The binder covers a patch on a universal stress protein from Lactobacillaceae that consists of one face of a helix and the loop leading into it. Phenylalanine, methionine and leucine side chains form a nonpolar strip along the helix, bordered by serines and charged residues, while the loop offers aromatic rings and hydrogen-bonding groups.

The target sequence was: MINTIVVATDGSEAAMRAVEYSTQLAKKFNAKIEIVSVIQYSTVAYHDGSQIFYASMTDSLTKLASDNLSKAASVVEPAGVPFDTHIFKGDARFVLVNEVIENYNPDLIVMGKTGTTVLTRMFIGSTARYVSERADTNVLLVK

The starting design, a minibinder of 75 residues, was: SRAVREAYNKLAARARRIIDETEDPKLKSLSQQFLGFVLREKAKGSSEYIPPFEDNIVALEALLARDKAQRAANQ

Predicted complex (target, then binder):
Amino acid sequence: MINTIVVATDGSEAAMRAVEYSTQLAKKFNAKIEIVSVIQYSTVAYHDGSQIFYASMTDSLTKLASDNLSKAASVVEPAGVPFDTHIFKGDARFVLVNEVIENYNPDLIVMGKTGTTVLTRMFIGSTARYVSERADTNVLLVK
Amino acid sequence: SRAVREAYNKLAARARRIIDETEDPKLKSLSQQFLGFVLREKAKGSSEYIPPFEDNIVALEALLARDKAQRAANQ
Repeated sequence: MINTIVVATDGSEAAMRAVEYSTQLAKKFNAKIEIVSVIQYSTVAYHDGSQIFYASMTDSLTKLASDNLSKAASVVEPAGVPFDTHIFKGDARFVLVNEVIENYNPDLIVMGKTGTTVLTRMFIGSTARYVSERADTNVLLVK
Repeated sequence: SRAVREAYNKLAARARRIIDETEDPKLKSLSQQFLGFVLREKAKGSSEYIPPFEDNIVALEALLARDKAQRAANQ
């Protein structure tokens, strides 16, 4: 049935609603939740000082991801549902359909329909669209 | 090309907005360094836009949003 749920969060309100929905499903199915956050930025051709720039970017984005995971954990923890939090680095589209599925073998991936940069409810975020179209696992998009 | 120069101009404007609006010295320094990379590529007259710059400016904008949210919570 459903034993493992992956929920992806980018800190958006839609992602937090996805965490809430995943929590209720996990309670119903006695499932474990794997909460994932993906740090996405690109390393371009080297210039003098670019290594320092990317190290500093990684540090700042890791702190942001940790904050987002802490907020999500604060929603899940009171429900008594087993869960873990994870930070990945890379293109969120590819991470979610490849590494995450390989690592956790989820029965369901839950994510917000929109991300932090989508301004209207008429738009589906590019990550959500890609994952829903390409993942070999059932996907639930939360509005 | 003209389209590529306009894309770099938009990137530079987005970086300058972050520099102007952030009160986090680390984010300000990161955004200033990023702006320097963008202006260097624009000055080369490159015929091709470098798509990875979009990922990086989006990441910096996410950091600005966090900075603003933290300031609002502290008020």

Every structure and every effect on binding described here was predicted by computer, and none was measured.

The binder met the target mainly through its second and third helices. On the second, Leu30, Gln33, Phe34 and Phe37 gathered around target Phe53, flanked by a salt bridge from Lys26 to target Asp59 and a hydrogen bond from Arg40 to target His47. Binder Pro52, Asp55 and Asn56 faced the target loop. Farther along the third helix, Ala59, Leu60 and Leu63 followed the nonpolar strip, and Arg66 paired with target Asp67.

The first variant changed binder Phe34 to Arg and Ala59 to Ile, and the modelled interaction became much weaker. Phe34 had rested against target Phe53, and Ala59 against target Leu61. The variant could not be placed reliably on the target, so its contacts were unknown. A charge beside a nonpolar ring or a branched side chain in a tight space could each have been harmful, but their effects could not be separated.

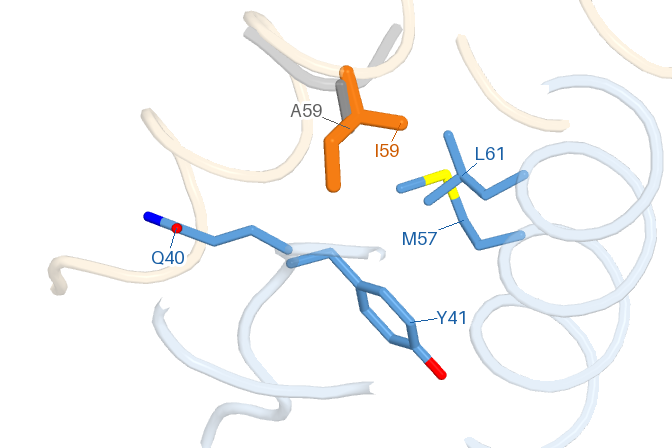
Binder Ala59 to Ile is laid onto the earlier design's pose, with the old side chain in gray, the new one in orange, and target Gln40, Tyr41, Met57 and Leu61 in blue. These views use one predicted model apiece and draw its polar contacts as dashes; the text counts only contacts that most of the models share.

Changing binder Phe37 to Leu and Asp55 to Asn weakened the modelled interaction relative to the starting design. Leu37 still touched target Phe53. Asn55 kept the hydrogen bond to target Ser42 but lost the aspartate's contact with target Tyr41, and binder Pro52 no longer lay against Ser42. Either the smaller side chain at 37 or a looser fit along the loop may have been responsible.

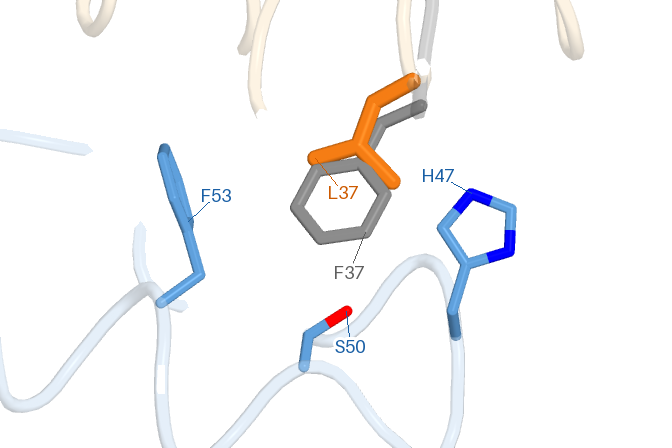
Binder Phe37 to Leu is shown beside target His47, Ser50 and Phe53.

The next variant changed the binder's own Phe53 to Tyr, along with Asn56 to Ala, and gave a weaker modelled interaction. Position 53 had made no lasting contact, whereas the tyrosine reached target Tyr46, as did binder Pro52. Ala56, however, gave up a hydrogen bond to the backbone of target Ser42 and only grazed target Met57. Binder Leu30 also parted from Met57, and binder Asp55 from target Tyr41. The gains at Tyr46 apparently did not cover these losses.

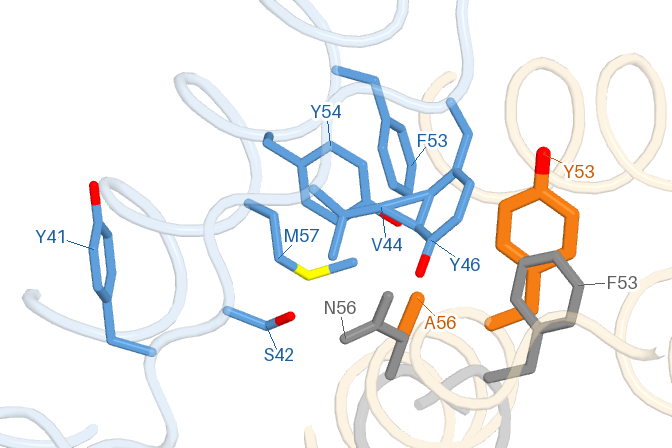
Binder Asn56 to Ala and Phe53 to Tyr appear with target Tyr41, Ser42, Tyr46 and Met57.

With binder Phe34 to Ile and Arg66 to Ile, the modelled interaction was far weaker, and no dependable arrangement of the complex emerged. The changes removed an aromatic neighbour of target Phe53, together with an arginine that had lain along target Lys63 and Leu64 and formed a salt bridge with Asp67. Isoleucine offers neither a flat ring nor a charge, and its branching near the backbone is not ideal in a helix, so either change could have contributed.

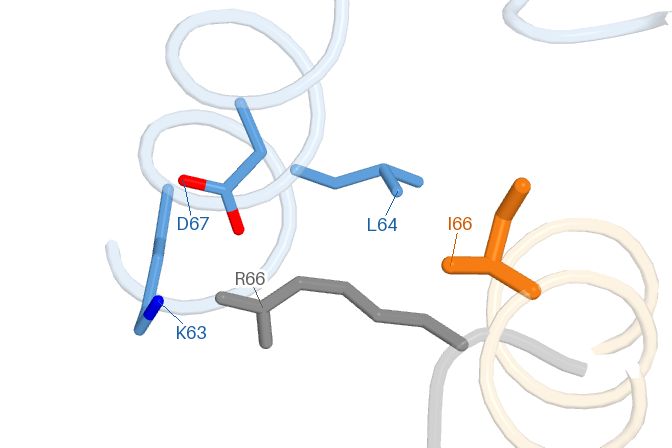
Binder Arg66 to Ile is drawn against target Lys63, Leu64 and Asp67.

Binder Arg66 to His, made alone, strengthened the modelled interaction. The histidine gave up the salt bridge and the contact with target Lys63, but it stayed against target Leu64 and both touched and hydrogen-bonded to target Asp67. A compact ring with polar nitrogens may suit this boundary between nonpolar and acidic surface better than a long, flexible arginine. The change was kept, and this variant became the best design so far.

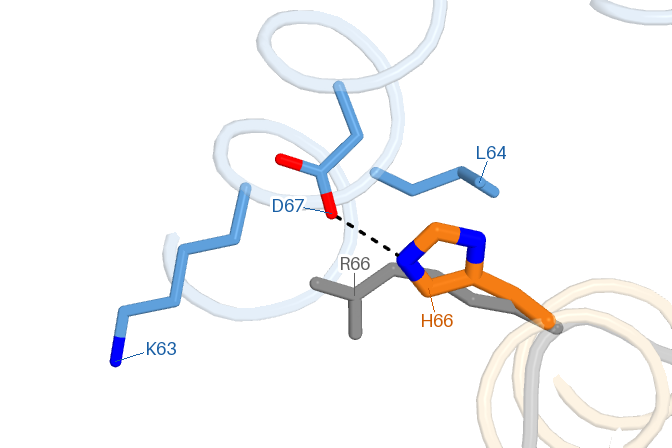
Binder Arg66 to His is shown with target Lys63, Leu64 and Asp67.

In that design, changing binder Phe34 to Asn weakened the modelled interaction sharply. The asparagine still touched target Phe53, but the salt bridge from binder Lys26 to target Asp59 disappeared. New contacts from binder Pro52 to target Ala45 and from binder Asp55 to target Gln40 did not compensate. This single change showed that position 34 mattered in its own right, probably because a small polar amide cannot supply the broad nonpolar surface of a phenyl ring.

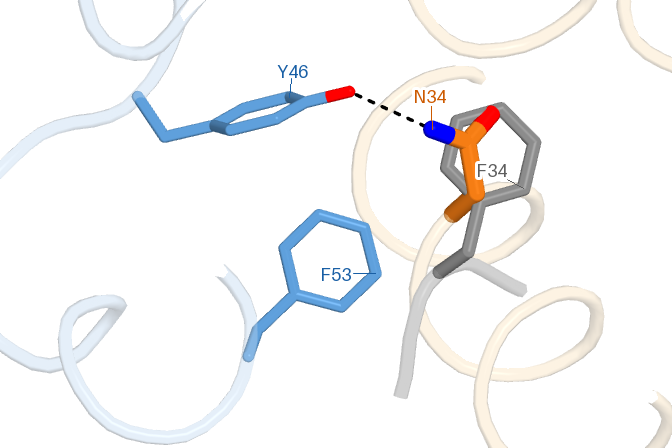
Binder Phe34 to Asn appears near target Tyr46 and Phe53.

The modelled interaction also fell below that of the best design so far when binder Leu27 to Val was paired with Asn56 to Ala. Neither side chain at 27 had steady contact with the target, so any effect there was presumably indirect. Ala56 lost the asparagine's contact and backbone hydrogen bond with target Ser42, and merely brushed target Tyr41 and Met57. Alanine may be too short for this site, although it was not tested alone.

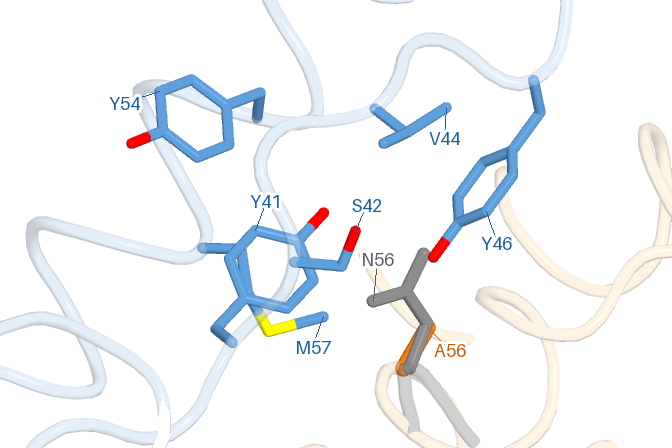
Binder Asn56 to Ala is shown among target Tyr41, Ser42, Val44 and Met57.

Binder Leu30 to Asn left the modelled interaction essentially unchanged. Leucine had spanned target Phe53, Ser56 and Met57. Asparagine kept the contact with Phe53, lost Met57 and made a hydrogen bond to Ser56, while binder Phe37 gained a contact with target Ser50. The gains seem to have balanced the lost nonpolar packing, and with no advantage to the change, Leu30 was retained.

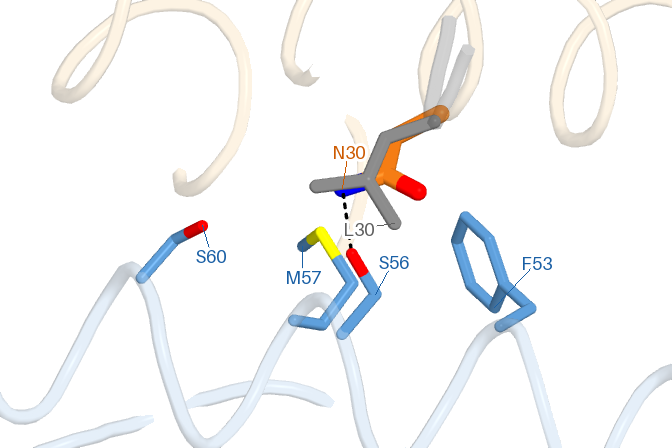
Binder Leu30 to Asn is drawn with target Phe53, Ser56, Met57 and Ser60.

Together, binder Gln33 to Ala and Phe37 to Asp made the modelled interaction weaker. Ala33 still touched target Phe53, as the glutamine had. Asp37 left that ring, instead contacting target Tyr46 and hydrogen-bonding to target His47, and binder Ile50 also reached Tyr46. Less cover for Phe53 and the cost of taking a carboxylate partly out of water are plausible reasons why the new contacts brought no net benefit.

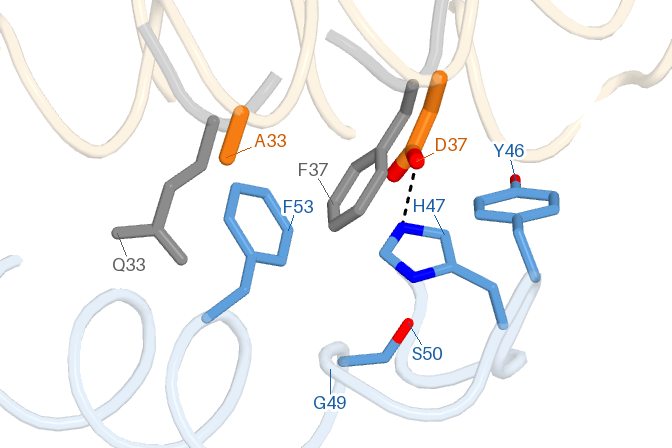
Binder Phe37 to Asp and Gln33 to Ala appear beside target Tyr46, His47, Ser50 and Phe53.

Changing binder His66 to Met gave a weaker modelled interaction. Methionine preserved the contact with target Leu64 but neither touched target Asp67 nor hydrogen-bonded to it. The comparison suggested that nonpolar contact satisfies only part of this site, and that the acidic group benefits from a hydrogen-bond donor, which the methionine side chain lacks.

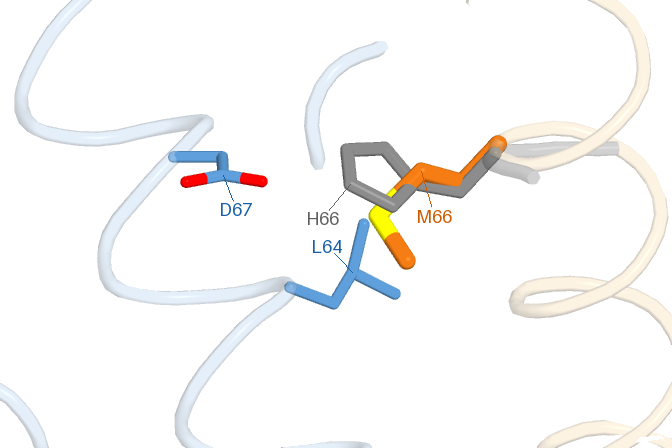
Binder His66 to Met is shown against target Leu64 and Asp67.

Binder Leu30 to His weakened the modelled interaction. Histidine kept the leucine's contacts with target Phe53, Ser56 and Met57 and added hydrogen bonds to target Ser56 and Ser60. Elsewhere, binder Phe53 reached target Ala45 and binder Asp55 engaged target Gln40. Yet binder Phe34 lost its contact with target Phe53. The histidine may have disturbed the neighbouring aromatic packing, at a cost greater than its hydrogen bonds could repay.

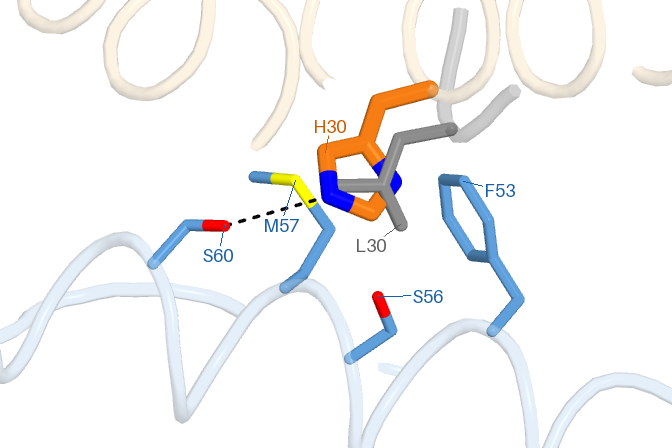
Binder Leu30 to His is drawn with target Phe53, Ser56, Met57 and Ser60.

After a change of binder Asn56 to Ile, the modelled interaction stayed about level. The contact and backbone hydrogen bond with target Ser42 were lost, and the isoleucine leaned on target Phe53 instead. That hydrogen bond therefore appeared replaceable when the new side chain supplied real nonpolar contact, which alanine had scarcely done. Asn56 remained in the best design so far.

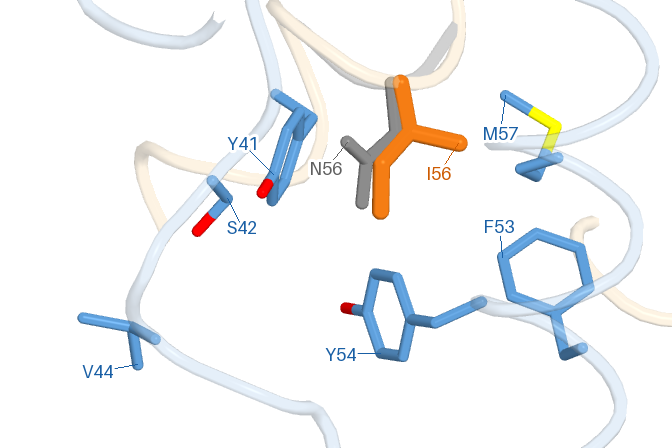
Binder Asn56 to Ile appears among target Ser42, Phe53, Tyr54 and Met57.

Combining binder Phe34 to Lys with Phe37 to Trp made the modelled interaction much weaker. Both phenylalanines had touched target Phe53, but the variant's position on the target was too uncertain for new contacts to be assigned. Given the result with Asn34, the lysine was a reasonable suspect, although this pair could not reveal what the tryptophan contributed.

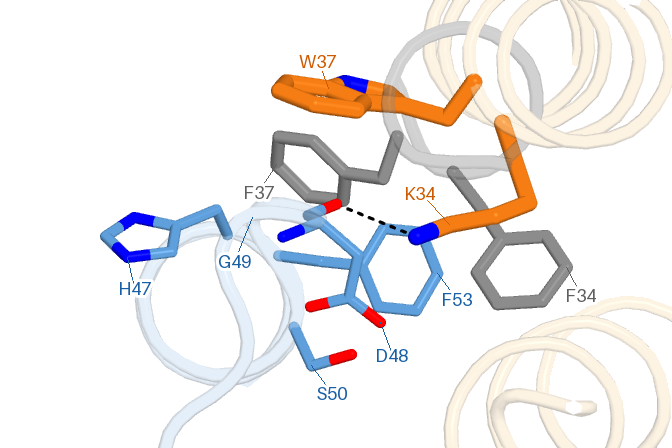
Binder Phe37 to Trp and Phe34 to Lys are shown with target His47, Ser50 and Phe53.

Binder Phe37 to Leu, this time on its own, produced a weaker modelled interaction. The leucine lay against target Tyr46 in place of target Phe53. The earlier variant carrying Leu37 had kept the Phe53 contact and had still fared worse, albeit with a second change. Both results were consistent with a preference for a broad aromatic side chain here.

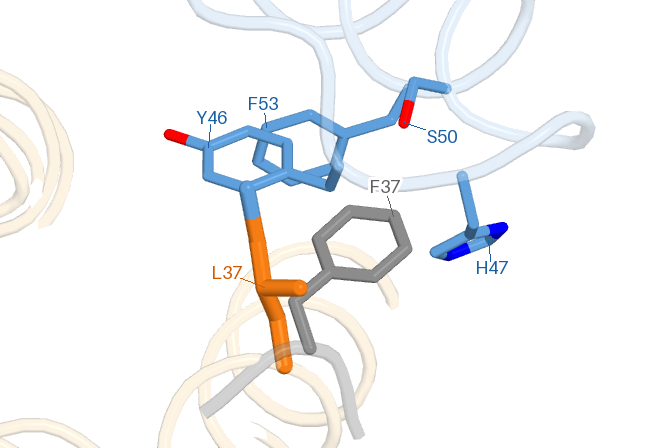
Binder Phe37 to Leu is drawn near target Tyr46, His47, Ser50 and Phe53.

Combining binder Phe37 to Trp with His66 to Trp made the modelled interaction stronger. Trp37 held on to target Phe53 and extended to target His47 and Ser50. Trp66 kept the contacts with target Leu64 and Asp67, including the hydrogen bond, and added target Lys63. Binder Lys26 also gained a hydrogen bond to target Ser60. The larger indole rings probably covered more surface while preserving the useful chemistry at each site, though neither could be credited separately. Both were carried forward into the best design so far.

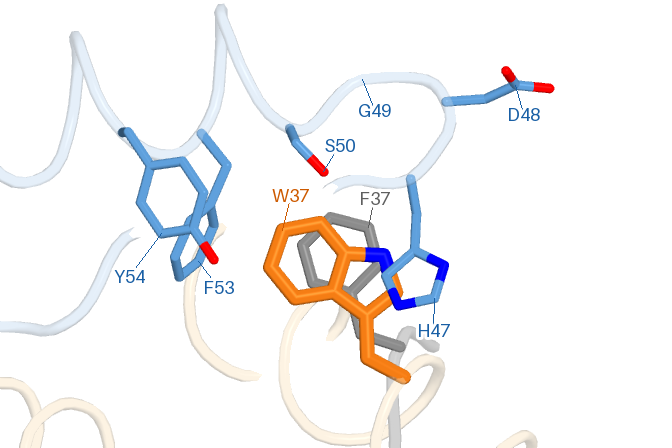
Binder Phe37 to Trp is shown beside target His47, Ser50, Phe53 and Tyr54.

When binder Trp37 to Tyr was joined by Glu41 to Pro, the modelled interaction weakened greatly. Tyr37 touched target Ser50 and Phe53 but no longer His47, and position 41 had no steady target contact before or after. The binder shifted on the target, with its Lys26 losing bonds to target Asp59 and Ser60 and its Asp55 leaving target Tyr41. Proline lacks the backbone hydrogen that helical bonding requires, so it may have distorted the second helix, although the smaller ring at 37 could have shared the blame.

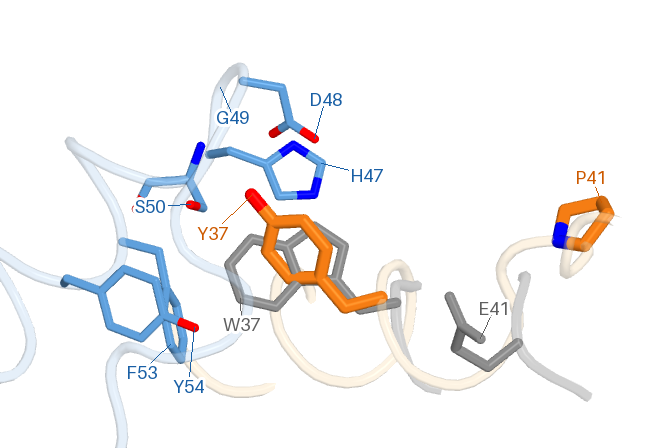
Binder Trp37 to Tyr and Glu41 to Pro appear with target His47, Ser50, Phe53 and Tyr54.

Binder Phe34 to Tyr with Ala59 to Ile gave a far weaker modelled interaction. The original side chains had touched target Phe53 and Leu61 respectively, and no trustworthy placement was found to show what became of those contacts. Even an added hydroxyl may be unwelcome at 34, or isoleucine may be too bulky at 59. Neither change was kept.

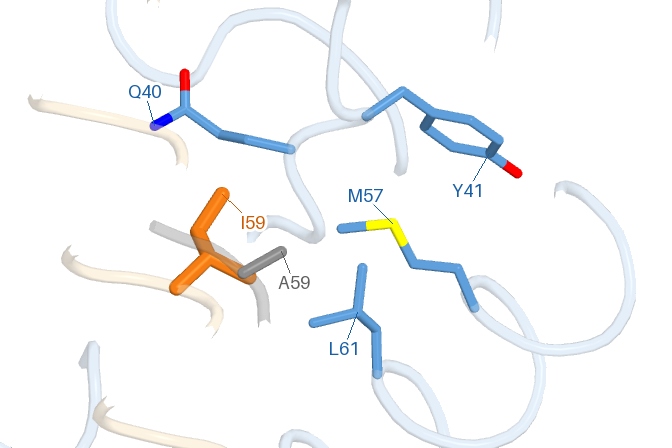
Binder Ala59 to Ile is drawn with target Gln40, Tyr41, Met57 and Leu61.

The best design overall differed from the start by Phe37 to Trp and Arg66 to Trp, the latter reached by way of histidine. Its modelled interaction was stronger than that of the starting design, and its interface was predicted with confidence.

Its sequence was: SRAVREAYNKLAARARRIIDETEDPKLKSLSQQFLGWVLREKAKGSSEYIPPFEDNIVALEALLAWDKAQRAANQ

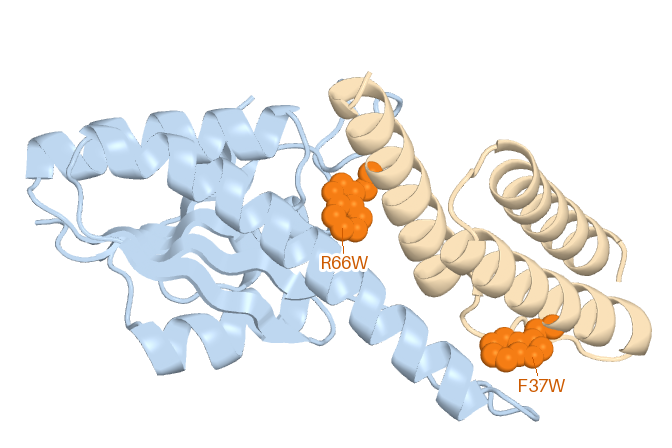
The whole final complex is shown with the target in pale blue, the binder in pale orange, and the changed side chains, Trp37 and Trp66, as orange spheres.

For this target, the predictions favored a binder that surrounds target Phe53 with aromatic and nonpolar surface from positions 30, 33, 34 and 37. Phenylalanine at 34 looked the most important to keep, since every variant that replaced it fared far worse, though only asparagine was tested alone. Position 37 did best with a large aromatic ring, while 30 accepted leucine or asparagine. At binder position 66, the predictions favored a ring that can lie on target Leu64 and donate a hydrogen bond to target Asp67, as histidine and tryptophan did. The rest of the modelled interface rested on binder Ala59, Leu60 and Leu63 along the nonpolar strip, Lys26 opposite target Asp59, and Pro52, Asp55 and Asn56 at the target loop, with isoleucine a comparable option at 56. The predictions disfavored histidine at 30, leucine at 37 and methionine at 66. On the less certain evidence of paired changes, they also argued against aspartate at 37, alanine at 56, isoleucine at 59 and proline within the second helix.